A glycine sits at the heart of this site on a SnoaL-like domain-containing protein from Actinomycetes. Lacking a side chain, it leaves the backbone of its helix exposed, beside a hydrophobic patch that runs onto a neighboring strand and is ringed by charged residues.

The target sequence is: MTTDTQASRTVAEKFVERLGRQDPDGIQELFAEEIDWHVPGSDTFSWAGRRTRREEVAPYFTTMWPHFVHGKSEVVLERVIVDGGDVVLLAVWTHTVAATGKEFTTPAAIHLRVEDNRIVRMHLYEDTLTVEKAFNAD

The starting binder is a 117-residue nanobody: EVQLVESGGGLVQPGRSLTLSCAASGFTVSLFYMGWYRQAPGKQRELVAAIRLRDTTYADSVKGRFTISRDNAKNSIYLQMNSLRPEDTALYYCAASGILSEEFDYWGQGTQVTVSS

Predicted complex (target, then binder):
């Protein structure tokens, strides 16, 4: 597989654009058939965990998004770092949990690995304690 | 579908202020490269101000007088125009593109600003 900083920049731009347009099928198209996907969270979060196939990408978003109040989410993208086949997106996410009404803000990093113009790895890093607390009704 | 709707234009006297607004739909403004362009009659469209991530850019002719800003909660960008001059008279456009792009792909219809005594 060939990696190139310019190819990675192109894929990163598409990923960010399609995320910003809330286009899960378009995001999924950027991935390789076999992937190394990880989103942290306890077993109570149906969208969290590992995924290994491209066709699991769009369902992640469509499963996750309904748990948040429509129109009360905010993302601030701070940096896009590209080095060879590696892309790191640094952002701050704010969501309001539909079930509890609680708002949370978490820093996040998304690591993408690009090979042959496809995303082969997506690992999310975020403040899981803050997220878990927002889903607790107490 | 990406849409950009400008508002806030009008007729003002020299030295006064206006605030332009651009409401975006179909995408999240904080994940896009956003800008304001203007076009005076008989002239080419020119960049006025742009915002991407934490960075802002201004045309030399407006530095110190105009300020671009972003309100992520309202999914909007603004152009605060102070100390307006007759030369600022133009049709003002909101524009957007991908966060790493060098060119703007999406454009609003424009809002007219007229500065005259």
């Amino acid at each position: 597989m060939t990696t190139d900083t310019q190819a990675s920049r192109t894929v990163a731009e598409k990923f960010v654009e399609r995320l910003g347009r809330q286009d899960p099928d378009g995001i999924q198209e950027l991935f390789a058939e076999e992937i190394d996907w990880h989103v942290p969270g306890s077993d109570t979060f149906s969208w969290a965990g590992r995924r290994t196939r491209r066709e699991e990408v769009a369902p992640y978003f469509t499963t996750m998004w309904p748990h948040f109040v429509h129109g009360k989410s905010e993302v601030v993208l701070e940096r896009v770092i590209v080095d060879g086949g590696d892309v790191v997106l640094l952002a701050v996410w704010t969501h309001t949990v539909a079930a509890t009404g609680k708002e949370f803000t978490t820093p996040a990093a998304i690591h993408l690995r690009v090979e042959d113009n496809r995303i082969v790895r997506m690992h999310l890093y975020e403040d899981t304690l803050t997220v878990e607390k927002a889903f607790n009704a107490d | 579908e990406v849409q950009l709707v400008e508002s806030g234009g009008g007729l003002v006297q020299p030295g006064r202020s206006l605030t332009l607004s651009c409401a975006a739909s179909g995408f999240t403004v904080s994940l896009f490269y956003m800008g304001w362009y203007r076009q005076a009659p008989g002239k080419q469209r020119e960049l006025v101000a742009a915002i991407r991530l934490r960075d802002t850019t201004y045309a030399d002719s407006v530095k110190g007088r105009f300020t671009i800003s972003r309100d992520n909660a309202k999914n909007s960008i603004y152009l605060q125009m102070n100390s307006l001059r007759p030369e600022d008279t133009a049709l003002y456009y909101c524009a957007a593109s991908g966060i790493l792009s060098e060119e703007f792909d999406y454009w609003g219809q424009g809002t007219q600003v007229t500065v005259s005594s």

All structures and outcomes here are computed, and none has been checked by experiment. Numbering is sequential along each chain, with no antibody scheme applied.

In the starting model, CDR1 lays Leu31 on the target's patch of Val16, Leu19, Gly20, Val75 and Leu77, while Thr28 hydrogen-bonds to that glycine. Arg54 in CDR2 forms a salt bridge with target Glu78. In CDR3, Leu100 rests against target Arg9 and Glu13, and Tyr106 hydrogen-bonds to target Glu17.

## Trial 1: Larger aromatics

Under L31F, L100F, E102D and F104Y, predicted affinity moves downward. Both leucines that rested on the target become bulkier, stiffer rings, while the other replacements fall at positions with no steady contact. The variant has no reliable pose, so the cause is unclear, and the starting design stays.

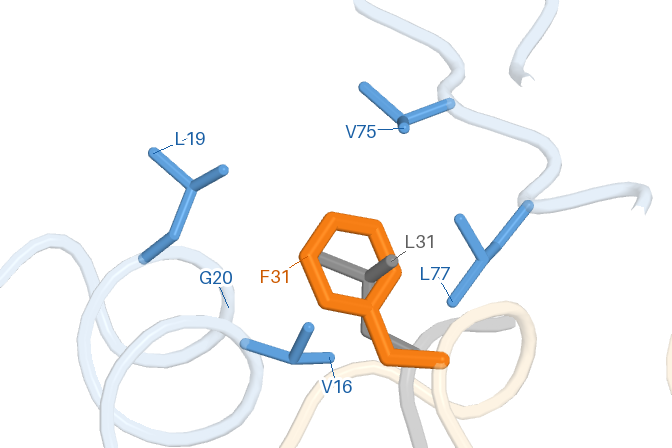
L31F is shown with the old side chain gray, the new one orange, and target Val16, Leu19, Gly20, Val75 and Leu77 blue. These views use one predicted model apiece and draw its polar contacts as dashes; the text counts only contacts that most of the models share.

## Trial 2: Nonpolar replacements

Applied to the starting design, F27I, L31F, R54A and S101L are predicted to disfavor binding. Alanine cannot keep Arg54's salt bridge to target Glu78, and leucine puts a greasy group where Ser101 made a backbone hydrogen bond to target Glu13. Either might hurt, but no dependable pose emerges to check.

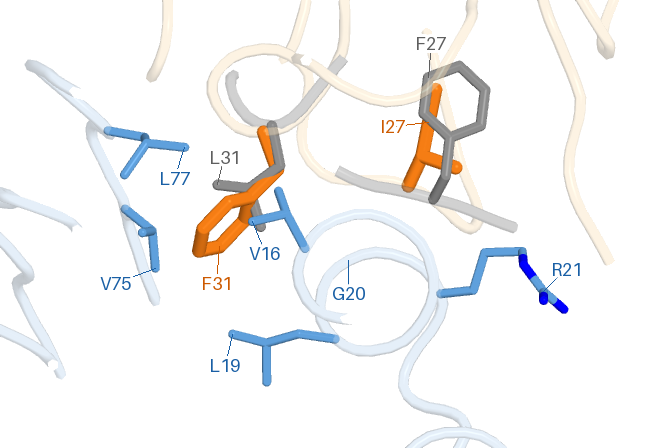
L31F and F27I appear with target Val16, Leu19, Gly20, Arg21, Val75 and Leu77.

## Trial 3: Valines and a charge reversal

Modelled binding after G26N, F32V, R54E and L100V is far worse than that of the starting design, and the placement is uncertain. The short valines may fail to reach target Glu17 and Arg21, which Phe32 touched, or target Arg9 and Glu13, which Leu100 touched. R54E also removes the salt bridge.

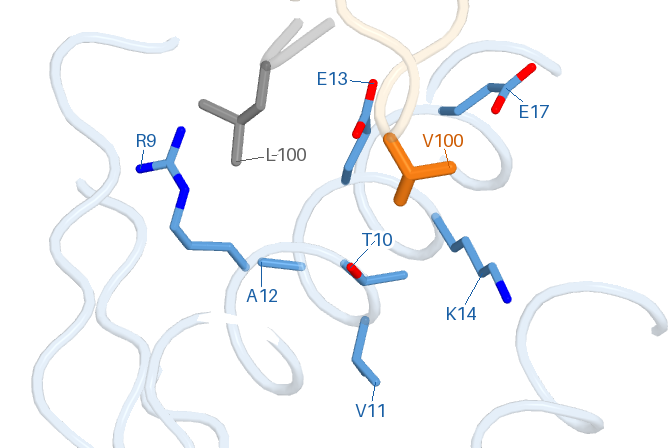
L100V is laid onto the earlier pose, near target Arg9, Ala12 and Glu13.

## Trial 4: Changing polar partners

The predicted effect of G26R, S30G, R54W and Y106V on binding is strongly negative. Gone are the side chains that bonded to the target's Val75 backbone (Ser30), Glu78 (Arg54) and Glu17 (Tyr106). Losing them together plausibly explains why no clear pose forms.

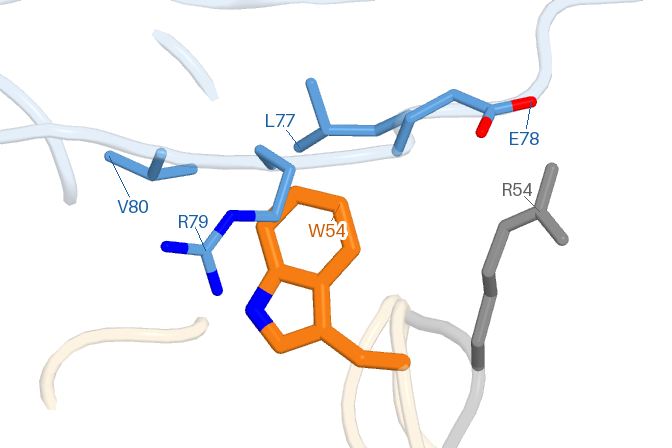
R54W is laid onto the earlier pose, beside target Leu77, Glu78, Arg79 and Val80.

## Trial 5: Two new charges

For G26D and Y106K, computed binding to the target is much lower, with no trustworthy pose. Gly26 only grazed target Gly20 and Arg21, while Tyr106 bonded to target Glu17. The new charges look complementary on paper, but a flexible lysine may substitute poorly for tyrosine, and the loop may need glycine's backbone freedom.

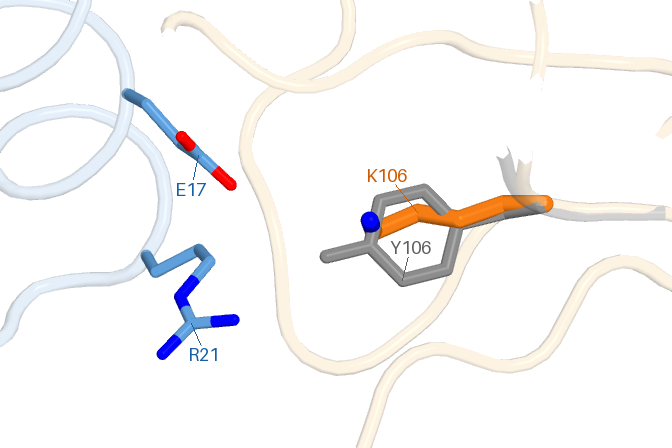
Y106K is laid onto the earlier pose, with target Glu17 and Arg21.

## Trial 6: A ring and a glycine

Under L31F and S97G, predicted affinity moves sharply upward. Phe31 covers the same target patch as leucine did, perhaps more fully. Binder Ser30 gains contact with target Val76 and a hydrogen bond to the Leu77 backbone, and binder Leu53 reaches target Arg79, though Thr28 gives up a hydrogen bond to target Gly20.

Position 97 has no steady contact before or after, but glycine could help CDR3 settle, so the credit cannot be divided. Both replacements carry forward in the best design so far.

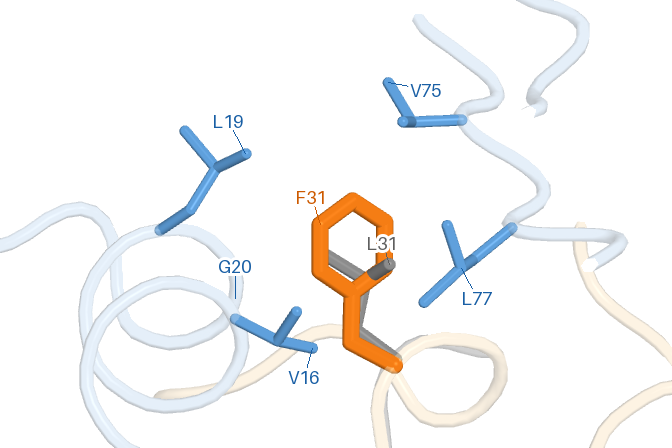
L31F is shown among target Val16, Leu19, Gly20, Val75 and Leu77.

## Trial 7: Trading leucines and rings

Applied to the best design so far, V29L, F31L, L100F and F104Y disfavor modelled binding. Leu31 misses target Gly20, and the contacts just gained by Ser30 and Leu53 disappear, suggesting a looser fit along the strand. Phe100 still touches target Arg9, Glu13 and Val80 but lacks Leu100's backbone hydrogen bond to Arg9. Binder positions 29 and 104 make no steady contact.

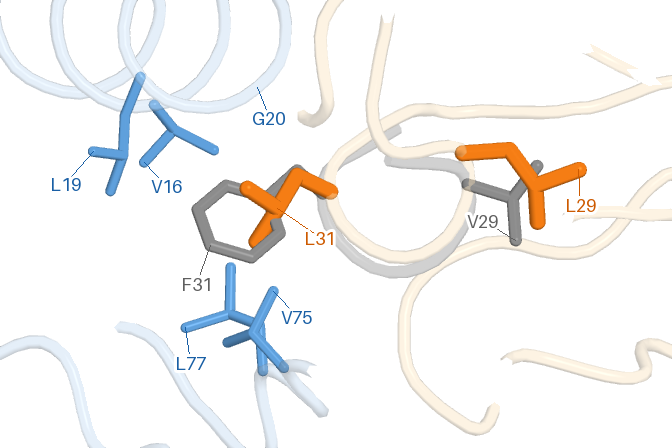
F31L and V29L appear with target Val16, Leu19, Gly20, Val75 and Leu77.

## Trial 8: Moving a positive charge

Predicted binding after R54Q and L100K is far worse than that of the best design so far. Arg54 only brushes target Glu78 in that design, so suspicion leans toward Lys100, which would bring a positive charge near target Arg9 and nonpolar Val80. Without a reliable pose, this remains an inference.

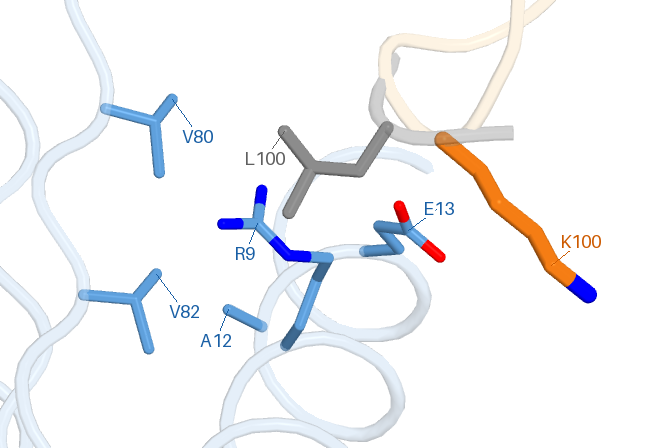
L100K is shown with target Arg9, Ala12, Glu13, Val80 and Val82.

## Trial 9: Aromatics in CDR3

The computed effect of L100F and F104Y on binding is strongly negative, and the pose becomes uncertain. Of the two original residues, only Leu100 steadily touched the target, making its replacement the likelier cause. Yet the same pair costs less in trial 7, so the state of CDR1 seems to matter too.

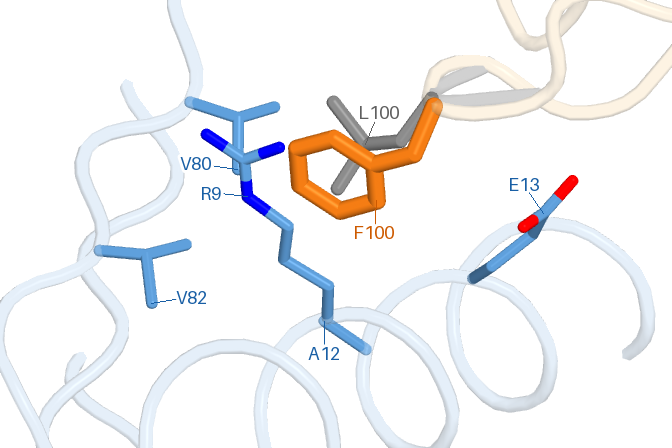
L100F is shown with target Arg9, Ala12, Glu13, Val80 and Val82.

## Trial 10: Leucine and glutamate

For F31L and R54E, predicted binding is about steady, and neither is kept. Leu31 touches the same target residues as Phe31, Glu54 sits near the like charge of target Glu78, and Ser30 and Leu53 lose some strand contacts. These changes do not explain the tie. It hints that position 54 is tolerant and that Gly97, still present, contributes to the gain in trial 6.

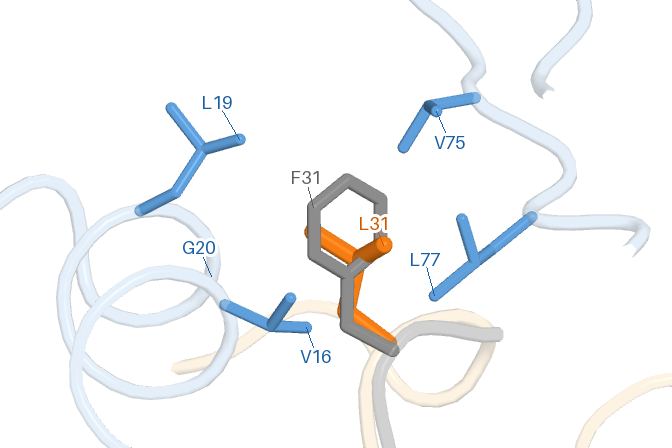
F31L is shown among target Val16, Leu19, Gly20, Val75 and Leu77.

## Trial 11: Polar side chains

Under G26Q, F31R, R54H and L100Y, expected affinity moves steeply downward, and no convincing pose remains. Arginine would put a charge on the hydrophobic patch that Phe31 covered, where shedding water is costly. Changing Gly26 and Leu100 may add to the damage.

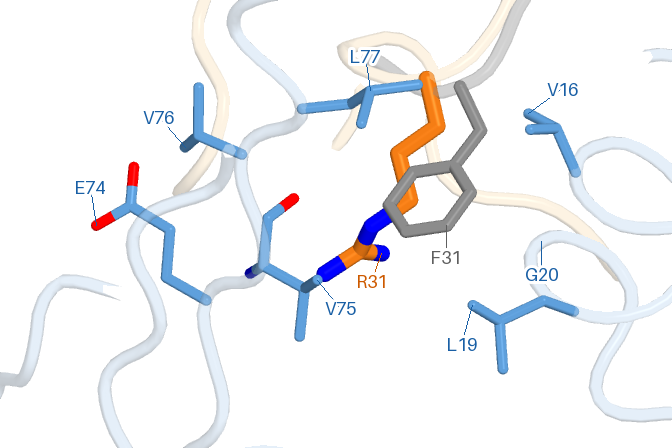
F31R is laid onto the earlier pose, near target Val16, Leu19, Gly20, Val75 and Leu77.

## Trial 12: Mostly CDR1

Together, F27Y, S30G, F31L and R54H are predicted to strongly disfavor binding. Phe27 leaned on target Arg21, while Ser30 hydrogen-bonded to the backbone of target Val75 and Leu77. Since trial 10 tolerates Leu31 and a change at 54, the lost serine hydroxyl or the new tyrosine looks more suspect, though the pose is unresolved.

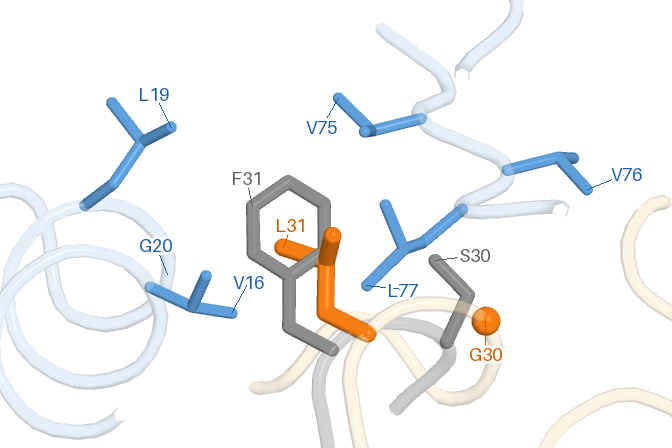
F31L and S30G appear with target Val16, Leu19, Gly20, Val75, Val76 and Leu77.

## Trial 13: Redistributing bulk

Modelled binding after F31A, F32Y, L53F and L100F is far worse than that of the best design so far. Tyr32 gains a hydrogen bond to target Glu17, Phe53 reaches target Val80, and Phe100 adds target Ala12 and Val82. Ala31, however, merely grazes target Val16, and Ser30 loses part of its hold on the strand. Extra contacts at the rim apparently cannot make up for an emptied center.

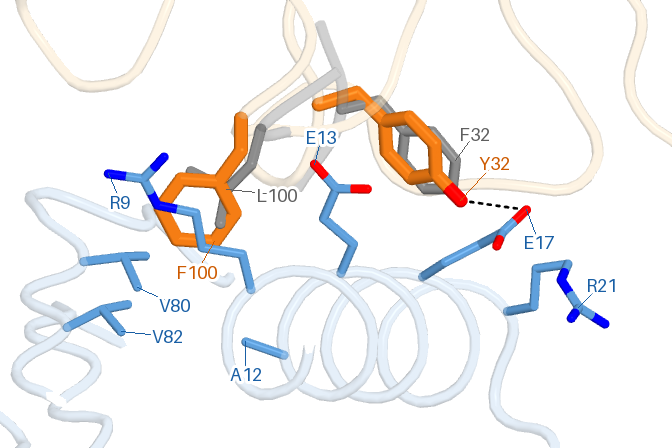
L100F and F32Y appear with target Arg9, Ala12, Glu13, Glu17, Arg21, Val80 and Val82.

## Trial 14: Neighbors in CDR3

The predicted effect of I99V and L100K on binding is strongly negative. Valine shortens a side chain that touched target Val16, and lysine replaces the leucine lying against target Arg9, Glu13 and Val80. As in trial 8, no stable placement is found, which strengthens the case against Lys100 without isolating it.

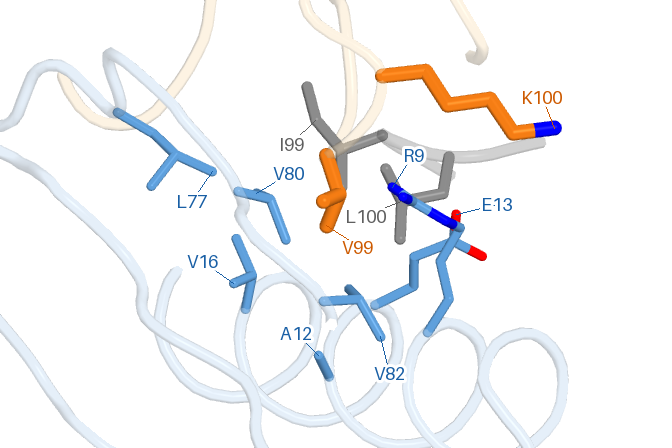
I99V and L100K appear with target Arg9, Glu13, Val16, Leu77 and Val80.

## Trial 15: Changes in CDR1 and CDR3

For T28M, Y33L, G98N and E103D, predicted binding is higher. Met28 keeps threonine's backbone-to-backbone hydrogen bond with target Gly20, and its longer, flexible side chain settles against Gly20, Gln22 and Val75. Where Gly98 had no steady contact, Asn98 touches target Glu13 and hydrogen-bonds to its backbone. Binder Leu100 trades packing against target Arg9 for Ala12.

Positions 33 and 103 remain off the interface, so Met28 and Asn98 are the likelier contributors, although neither is tested alone. All four replacements join the best design so far.

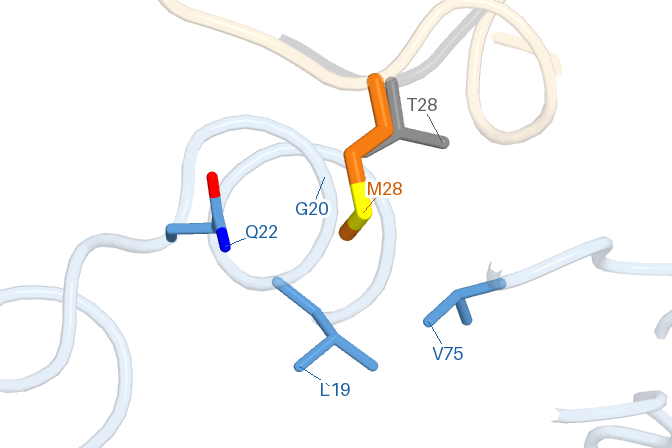
T28M is shown with target Leu19, Gly20, Gln22 and Val75.

## Trial 16: Proline, glycine and rings

Under M28P, F32Y, N98G and L100F, computed affinity falls sharply. Proline has no amide hydrogen to donate, which could break the backbone bond to target Gly20, and glycine removes the side chain that met target Glu13. With no credible pose, the part played by the two new rings is unknown.

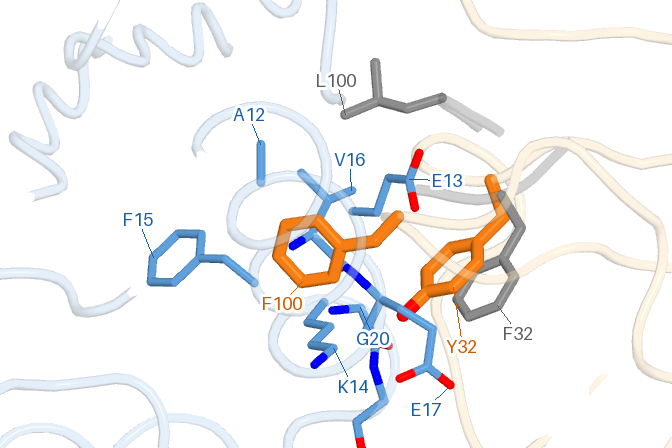
L100F and F32Y are laid onto the earlier pose, near target Ala12, Glu13, Glu17, Gly20 and Arg21.

## Trial 17: Arginine and aspartate

Applied to the best design so far, G26R and S101D strongly disfavor predicted binding. Ser101 rested against target Glu13, and aspartate now puts a negative charge beside that acid. Arg26 only skims target Gly20 and Arg21, while binder Phe32 loses contact with Arg21. Repulsion is a plausible cause, as is the loss of Gly26.

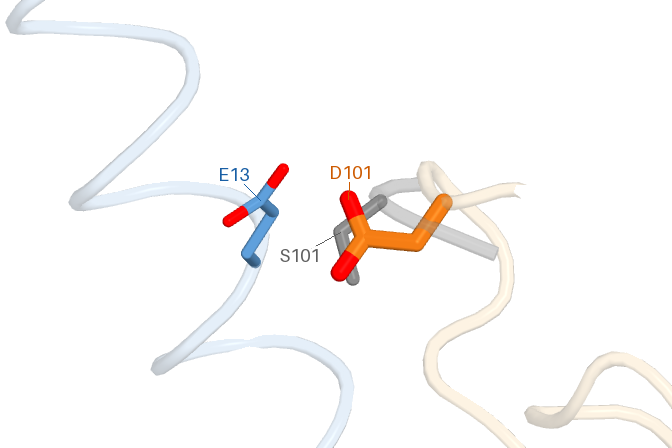
S101D is shown beside target Glu13.

## Trial 18: Changes across the loops

Predicted binding after M28T, F31M, R54L and N98G is worse than that of the best design so far. Thr28 regains a hydrogen bond to target Gly20 but lacks methionine's packing, and Met31 misses target Leu77. Leu54 touches target Glu78 without a salt bridge, and Gly98 scarcely meets target Glu13. Several modest losses probably add up.

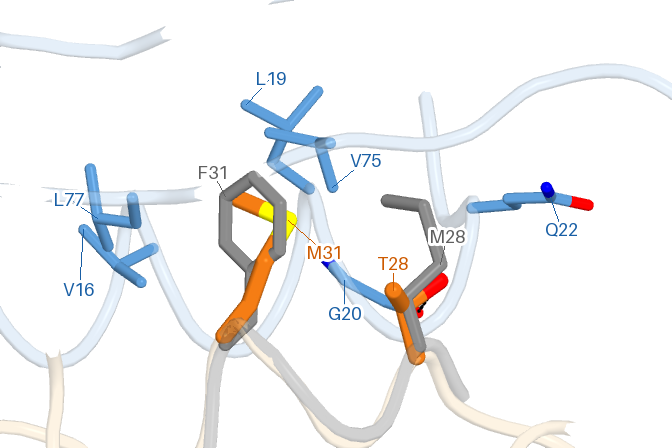
F31M and M28T appear with target Val16, Leu19, Gly20, Gln22, Val75 and Leu77.

## What this target wants

The best design overall comes from trial 15 and is predicted to bind far better than the start. It carries T28M, L31F, Y33L, S97G, G98N and E103D.

Its sequence is: EVQLVESGGGLVQPGRSLTLSCAASGFMVSFFLMGWYRQAPGKQRELVAAIRLRDTTYADSVKGRFTISRDNAKNSIYLQMNSLRPEDTALYYCAAGNILSEDFDYWGQGTQVTVSS

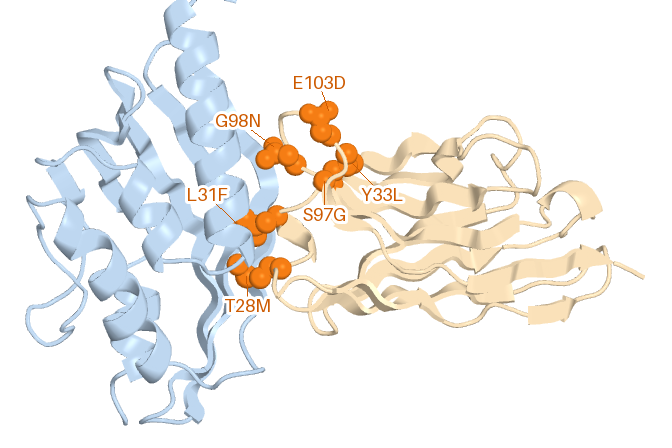
The final complex shows the target in pale blue and the binder in pale orange, with side chains that differ from the start as orange spheres.

The predictions favor a large hydrophobic residue at binder position 31, covering the target's Val16, Leu19, Gly20, Val75 and Leu77. Phenylalanine together with Gly97 gives the largest gain, though leucine can also serve. Around that center, the favored design has Met28 packing and backbone-bonding at target Gly20, a small hydroxyl at 30 for the strand's backbone, and Leu53 along the same strand. Arg54 pairs with target Glu78, but that salt bridge appears negotiable.

Along the target's helix, the predictions favor Phe32 and Tyr106 near Glu17, and uncharged Asn98, Leu100 and Ser101 around Glu13. They also favor keeping Gly26 and Leu100, since every variant that changes either fares worse. Because replacements always come in groups, each preference is an inference. With that caution, the models argue against a tiny or charged residue at 31, proline at 28, glycine at 30, lysine or a ring at 100, and an acid at 101.